# Designing a nanobody against an MmcQ/YjbR family protein

The target is an MmcQ/YjbR family DNA-binding protein from a Chloroflexota bacterium.

Target sequence: MPEFTHDPEMEPVLDNLMAGMPHVTKGKMFGYPGYKVNGKLAVGLFDVGLTAKVGAEKAQEVIGQPGVQAFEPMPGRVWKDWVHIVEDNLDDYAKHRALYEFAVQYVAENG

Starting nanobody, numbered sequentially rather than by an antibody scheme: EVQLVESGGGLVQAGGSLRLSCVASGIGANTKYMAWYRQPPGNERDWVATILRERTFYADSVKGRFTVSRDNAKNTLYLQMNSLEPEDTATYYCWDLRKRIWGQGTLVTVSS

Nothing here comes from measurement: every structure and every effect on binding is a prediction.

## The CDR3 loop

Round 1: what does R100→S do in the nanobody's CDR3?

Result: it is predicted to weaken binding. R100 rests against the target's F46, forms a salt bridge with D47 and hydrogen-bonds to the backbone of E72. Serine has neither the reach nor the charge for that job, and the variant cannot be placed reliably on the target. The starting design remains the template, meaning the best design so far.

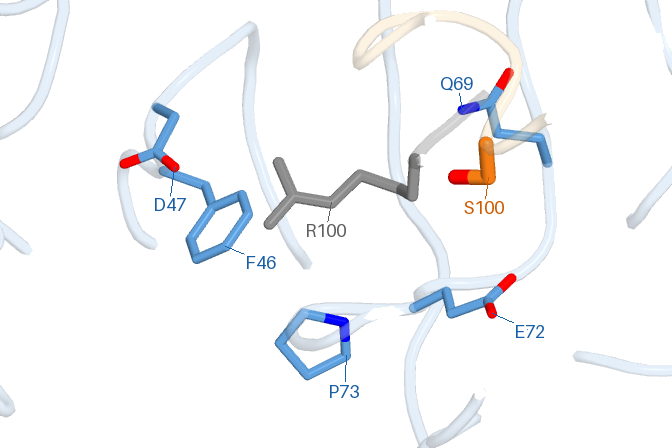
R100→S near target F46, D47 and E72, with the old side chain in gray, the new one in orange and target residues in blue. Only one of the repeated predictions is pictured each time, with dashes for its possible hydrogen bonds; the text follows the consensus of the predictions, so the two can differ.

Round 2: how does K99→R fare next door?

Result: computed binding goes up. Neither lysine nor arginine makes a lasting contact with the target here, but the neighboring R98 gains a hydrogen bond to the backbone of target V86. The benefit may be indirect, through the way the loop sits. R99 joins the template.

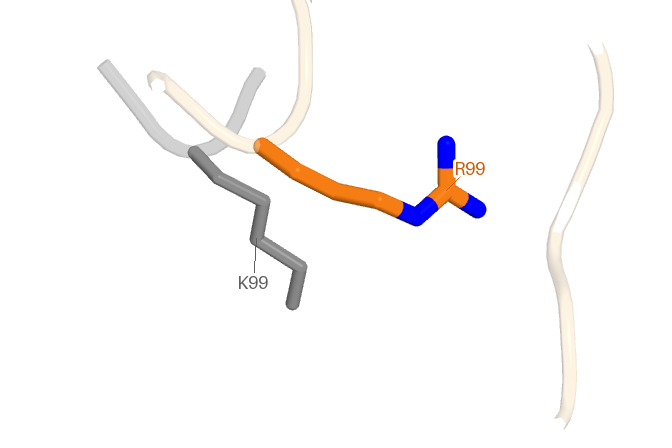
K99→R, with no target residue near enough to be drawn.

## CDR2 and CDR3 at the target's F4 and F46

Round 3: what happens when F57→Y in CDR2 is paired with R100→V?

Result: the pair is predicted to be very damaging. In the template, F57 lies against target F4, while R100 engages F46 and D47. Tyrosine adds a polar hydroxyl and valine cannot form a salt bridge, but with no dependable model of the complex, their effects cannot be separated. Both are dropped.

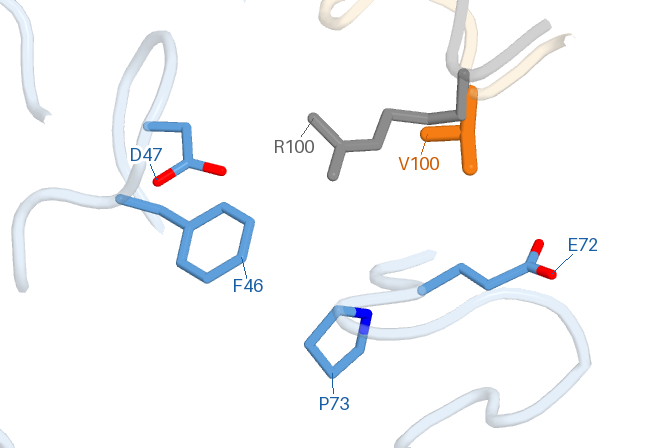
R100→V beside target F46 and D47.

Round 4: what about F57→W on its own?

Result: it ranks far worse. The template's ring-to-ring contact with target F4 gives way to an uncertain binding position. Tryptophan is aromatic too, so this site may require phenylalanine's particular size and shape. F57 stays.

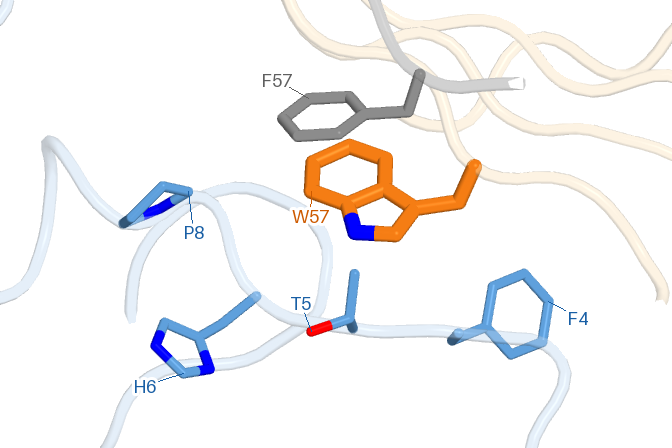
F57→W near target F4 and P8.

Round 5: how does the nanobody respond to R100→G?

Result: computed binding goes down sharply. Glycine removes the side chain that meets target F46 and D47, and no convincing complex emerges. As with serine, the loss of a long, charged arm is a likely cause, and glycine may also loosen the loop. The template keeps R100.

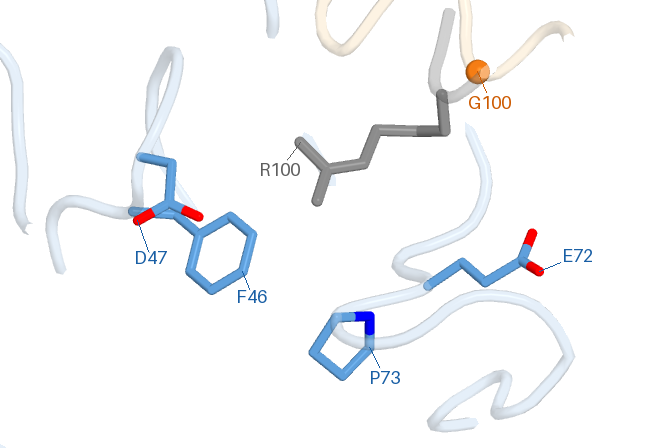
R100→G with target F46 and D47 alongside.

Round 6: what is the effect of F57→L?

Result: the variant is predicted to bind much more weakly and is set aside. Leucine is hydrophobic but offers no flat ring to target F4, and the docking becomes unreliable. Taken with tryptophan, this suggests that neither greasiness nor aromaticity alone is enough at position 57.

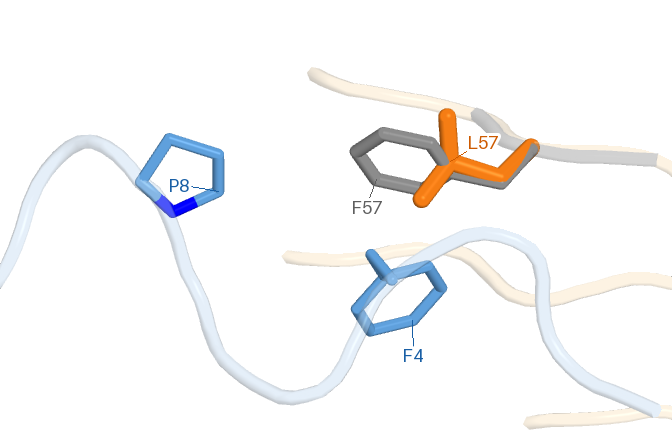
F57→L near target F4 and P8, with the variant overlaid on the earlier design's pose.

## The CDR loops along target residues 46–48 and 86–90

Round 7: what does Y33→R do in CDR1?

Result: it is predicted to weaken binding greatly. Y33 covers target V48 and V86 and hydrogen-bonds to the backbone of E87, while the arginine variant finds no well-defined position. Despite the acidic residues nearby, two valines probably make poor company for a positive charge. Y33 is retained.

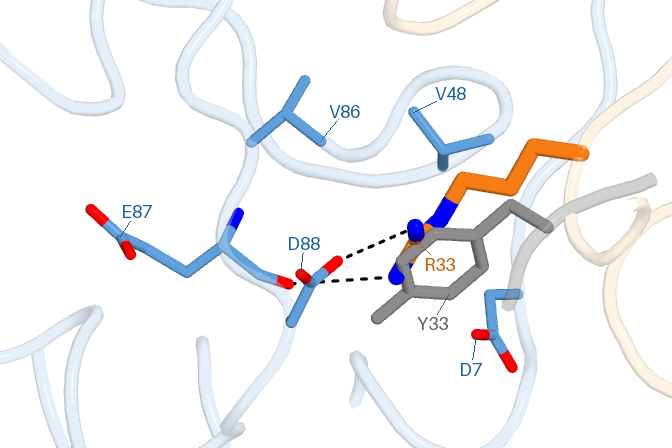
Y33→R among target V48, V86, E87 and D88.

Round 8: how does R53→G play out in CDR2?

Result: the design ranks much worse. In the current template, R53 forms salt bridges with target D7 and E9 and leans on L90 in a helix. Glycine can supply neither charge nor side-chain packing, which plausibly explains why the modelled complex becomes uncertain. R53 stays.

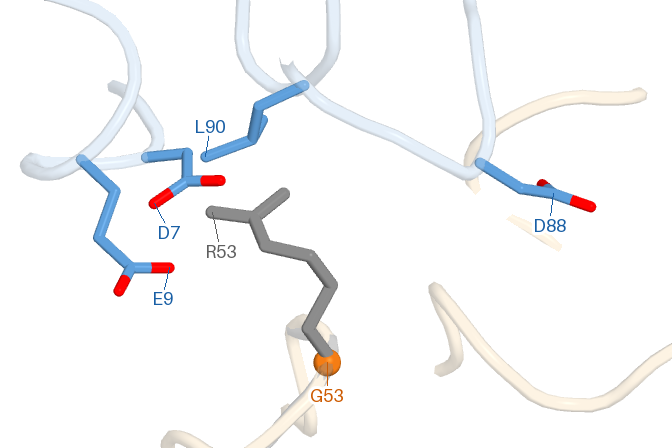
R53→G near target D7, E9 and L90, with the variant overlaid on the earlier design's pose.

Round 9: what comes of combining L97→H and R100→D in CDR3?

Result: computed binding goes down steeply, and neither mutation is kept. L97 normally sits against target D47 and V48, with R100 balancing the charge of D47. Histidine makes the first contact more polar, and aspartate would likely repel D47. No trustworthy arrangement is found, and the share of each mutation is unknown.

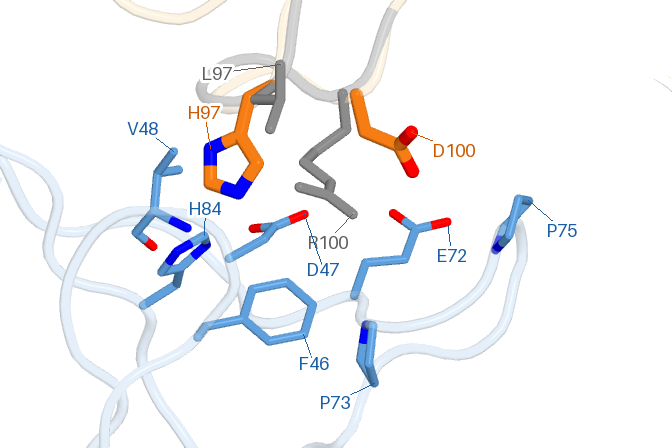
L97→H and R100→D around target F46, D47 and V48, overlaid on the earlier design's pose.

Round 10: and G28→N in CDR1 together with R100→F?

Result: this combination is predicted to be highly damaging. G28 has no persistent target contact. Phenylalanine could in principle stack with target F46, but it gives up the salt bridge to D47, and the variant's placement is doubtful. That fits the earlier changes at position 100, though N28 may contribute. The template is unchanged.

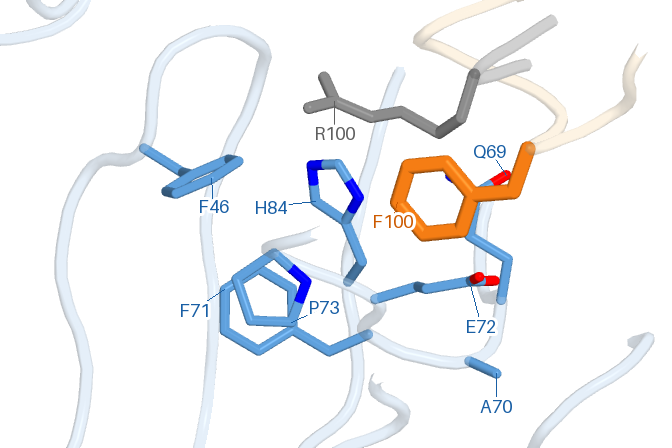
R100→F near target F46, F71 and P73.

Round 11: what does K32→I bring to CDR1?

Result: it is predicted to be advantageous. Lysine touches target D88 without forming a salt bridge, and isoleucine keeps that contact. Elsewhere, the nanobody's R55 gains a salt bridge with target E9. A compact, branched side chain may help seat the loops, although the local contacts do not show how. I32 is carried forward.

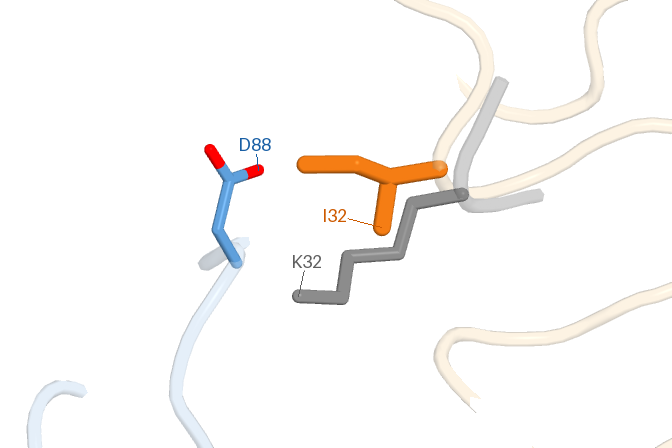
K32→I next to target D88.

Round 12: how does R53→Y compare with the new template?

Result: it ranks far worse. Tyrosine still meets target L90, and adds a contact with D88 and a hydrogen bond to the backbone of E87. The nanobody's W47 also reaches target M1, and R98 gains a hydrogen bond to Q69. However, the salt bridges to D7 and E9 disappear, as does L97's contact with D47. As with glycine, the missing charge seems to matter most, so R53 remains.

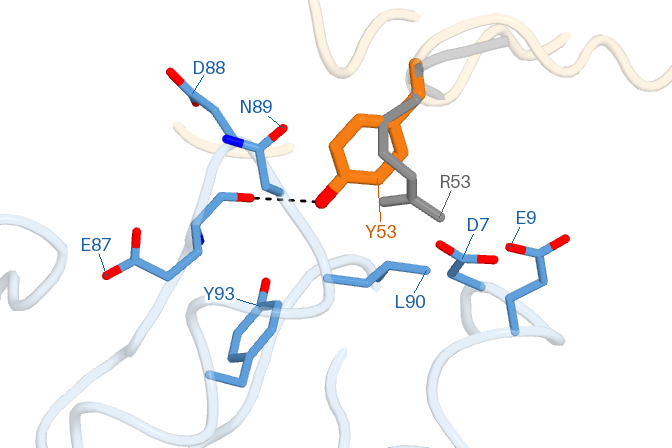
R53→Y among target D7, E9, E87, D88 and L90.

Round 13: what happens with L52→I in CDR2 plus R98→H in CDR3?

Result: the variant is predicted to bind more tightly. I52 keeps leucine's contacts with target F4 and D7 and also reaches V48. H98 still hydrogen-bonds through its backbone to Q69 and rests on V86, but lacks arginine's salt bridge with D88 and its hydrogen bond to the V86 backbone. Better hydrophobic packing may outweigh those losses, though neither mutation is tested alone. Both enter the template.

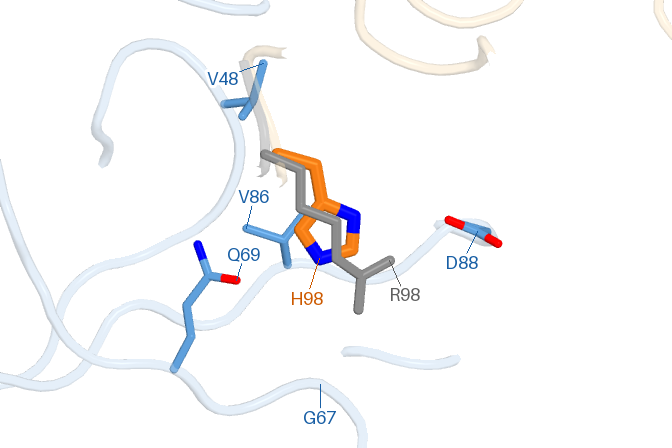
R98→H near target Q69, V86 and D88.

Round 14: what follows from Y33→K together with H98→M?

Result: computed binding goes down by a large margin. Both original rings touch target V86, with Y33 also engaging V48 and E87, and H98 bonding to Q69. With flexible chains in their place, the complex is no longer predicted with confidence. Lysine echoes the earlier arginine at position 33, but methionine's role is unresolved. Neither is adopted.

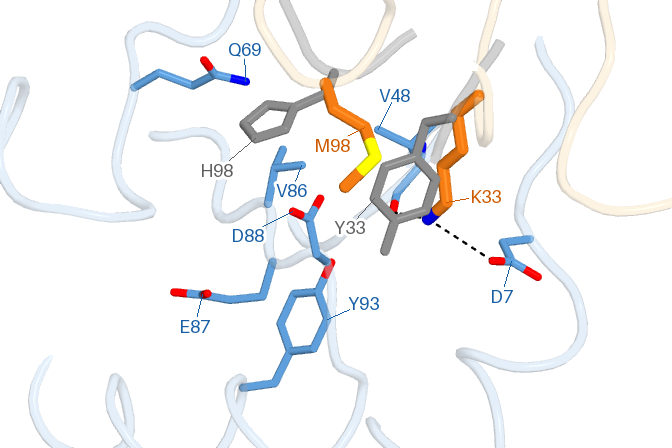
Y33→K and H98→M around target V48, Q69, V86 and E87.

## CDR2 and CDR3 at the target's N-terminal stretch and D47

Round 15: how do I52→V and R55→K perform together?

Result: they are predicted to weaken binding substantially. The shorter valine keeps target D7 but loses F4 and V48, and L97 slips away from D47. K55 forms a salt bridge with E9, where the template's R55 now only makes contact. The lost packing may cost more than that charge pair returns, though the two mutations are not separated. I52 and R55 stay.

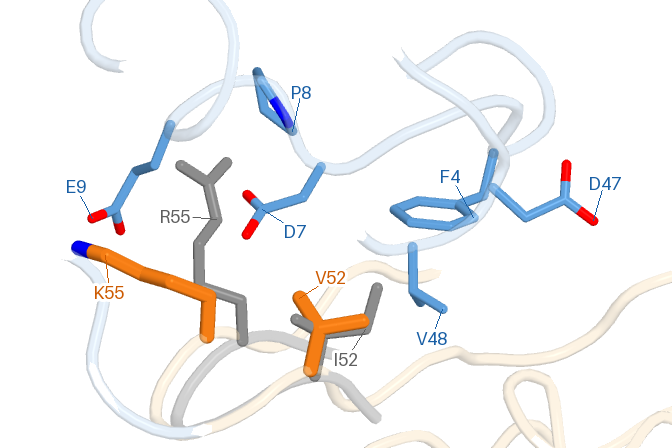
I52→V and R55→K near target F4, D7, E9 and V48.

Round 16: what about F57→Y paired with R100→K?

Result: the design ranks far worse and is discarded. Y57 holds on to target F4 but loses the P8 contact that F57 makes in this template. K100 preserves the salt bridge with D47 but no longer touches F46, and L97 again loses D47. Either mutation could be responsible, but the outcome suggests that preserving charge and aromaticity does not replace a close fit.

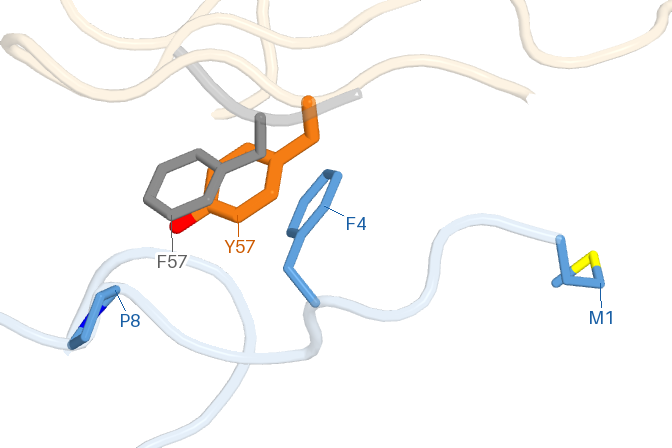
F57→Y near target M1, F4 and P8.

## The whole interface

The best design is the template from round 13, carrying K32→I, L52→I, R98→H and K99→R. It ranks far better than the starting nanobody, and its predicted interface is moderately confident.

Final sequence: EVQLVESGGGLVQAGGSLRLSCVASGIGANTIYMAWYRQPPGNERDWVATIIRERTFYADSVKGRFTVSRDNAKNTLYLQMNSLEPEDTATYYCWDLHRRIWGQGTLVTVSS

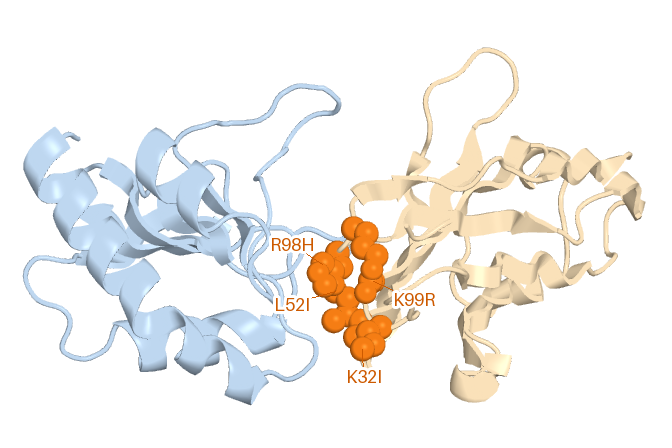
The final complex, with the target in pale blue, the nanobody in pale orange and the side chains that differ from the start as orange spheres.

The predictions favor a binder that closely covers the target's exposed hydrophobic loop residues. Target F4 is met by the nanobody's W47, T50, I52 and F57, with phenylalanine preferred at 57 and isoleucine at 52 also reaching V48. Target V48 and V86 suit the ring of Y33, supported by L97 and H98 respectively. I32 is favored over lysine beside target D88, and R99 appears to help without a direct contact.

The favored charges are two arginines that also pack: R53 pairs with target D7 and E9 while touching L90, and R100 pairs with D47 while touching F46. The predictions argue against replacing either, putting a positive charge at 33, or changing the ring at 57. They also caution against shortening I52, a change tested only in a pair. Although this surface is acidic, an extra salt bridge does not by itself make a better predicted binder.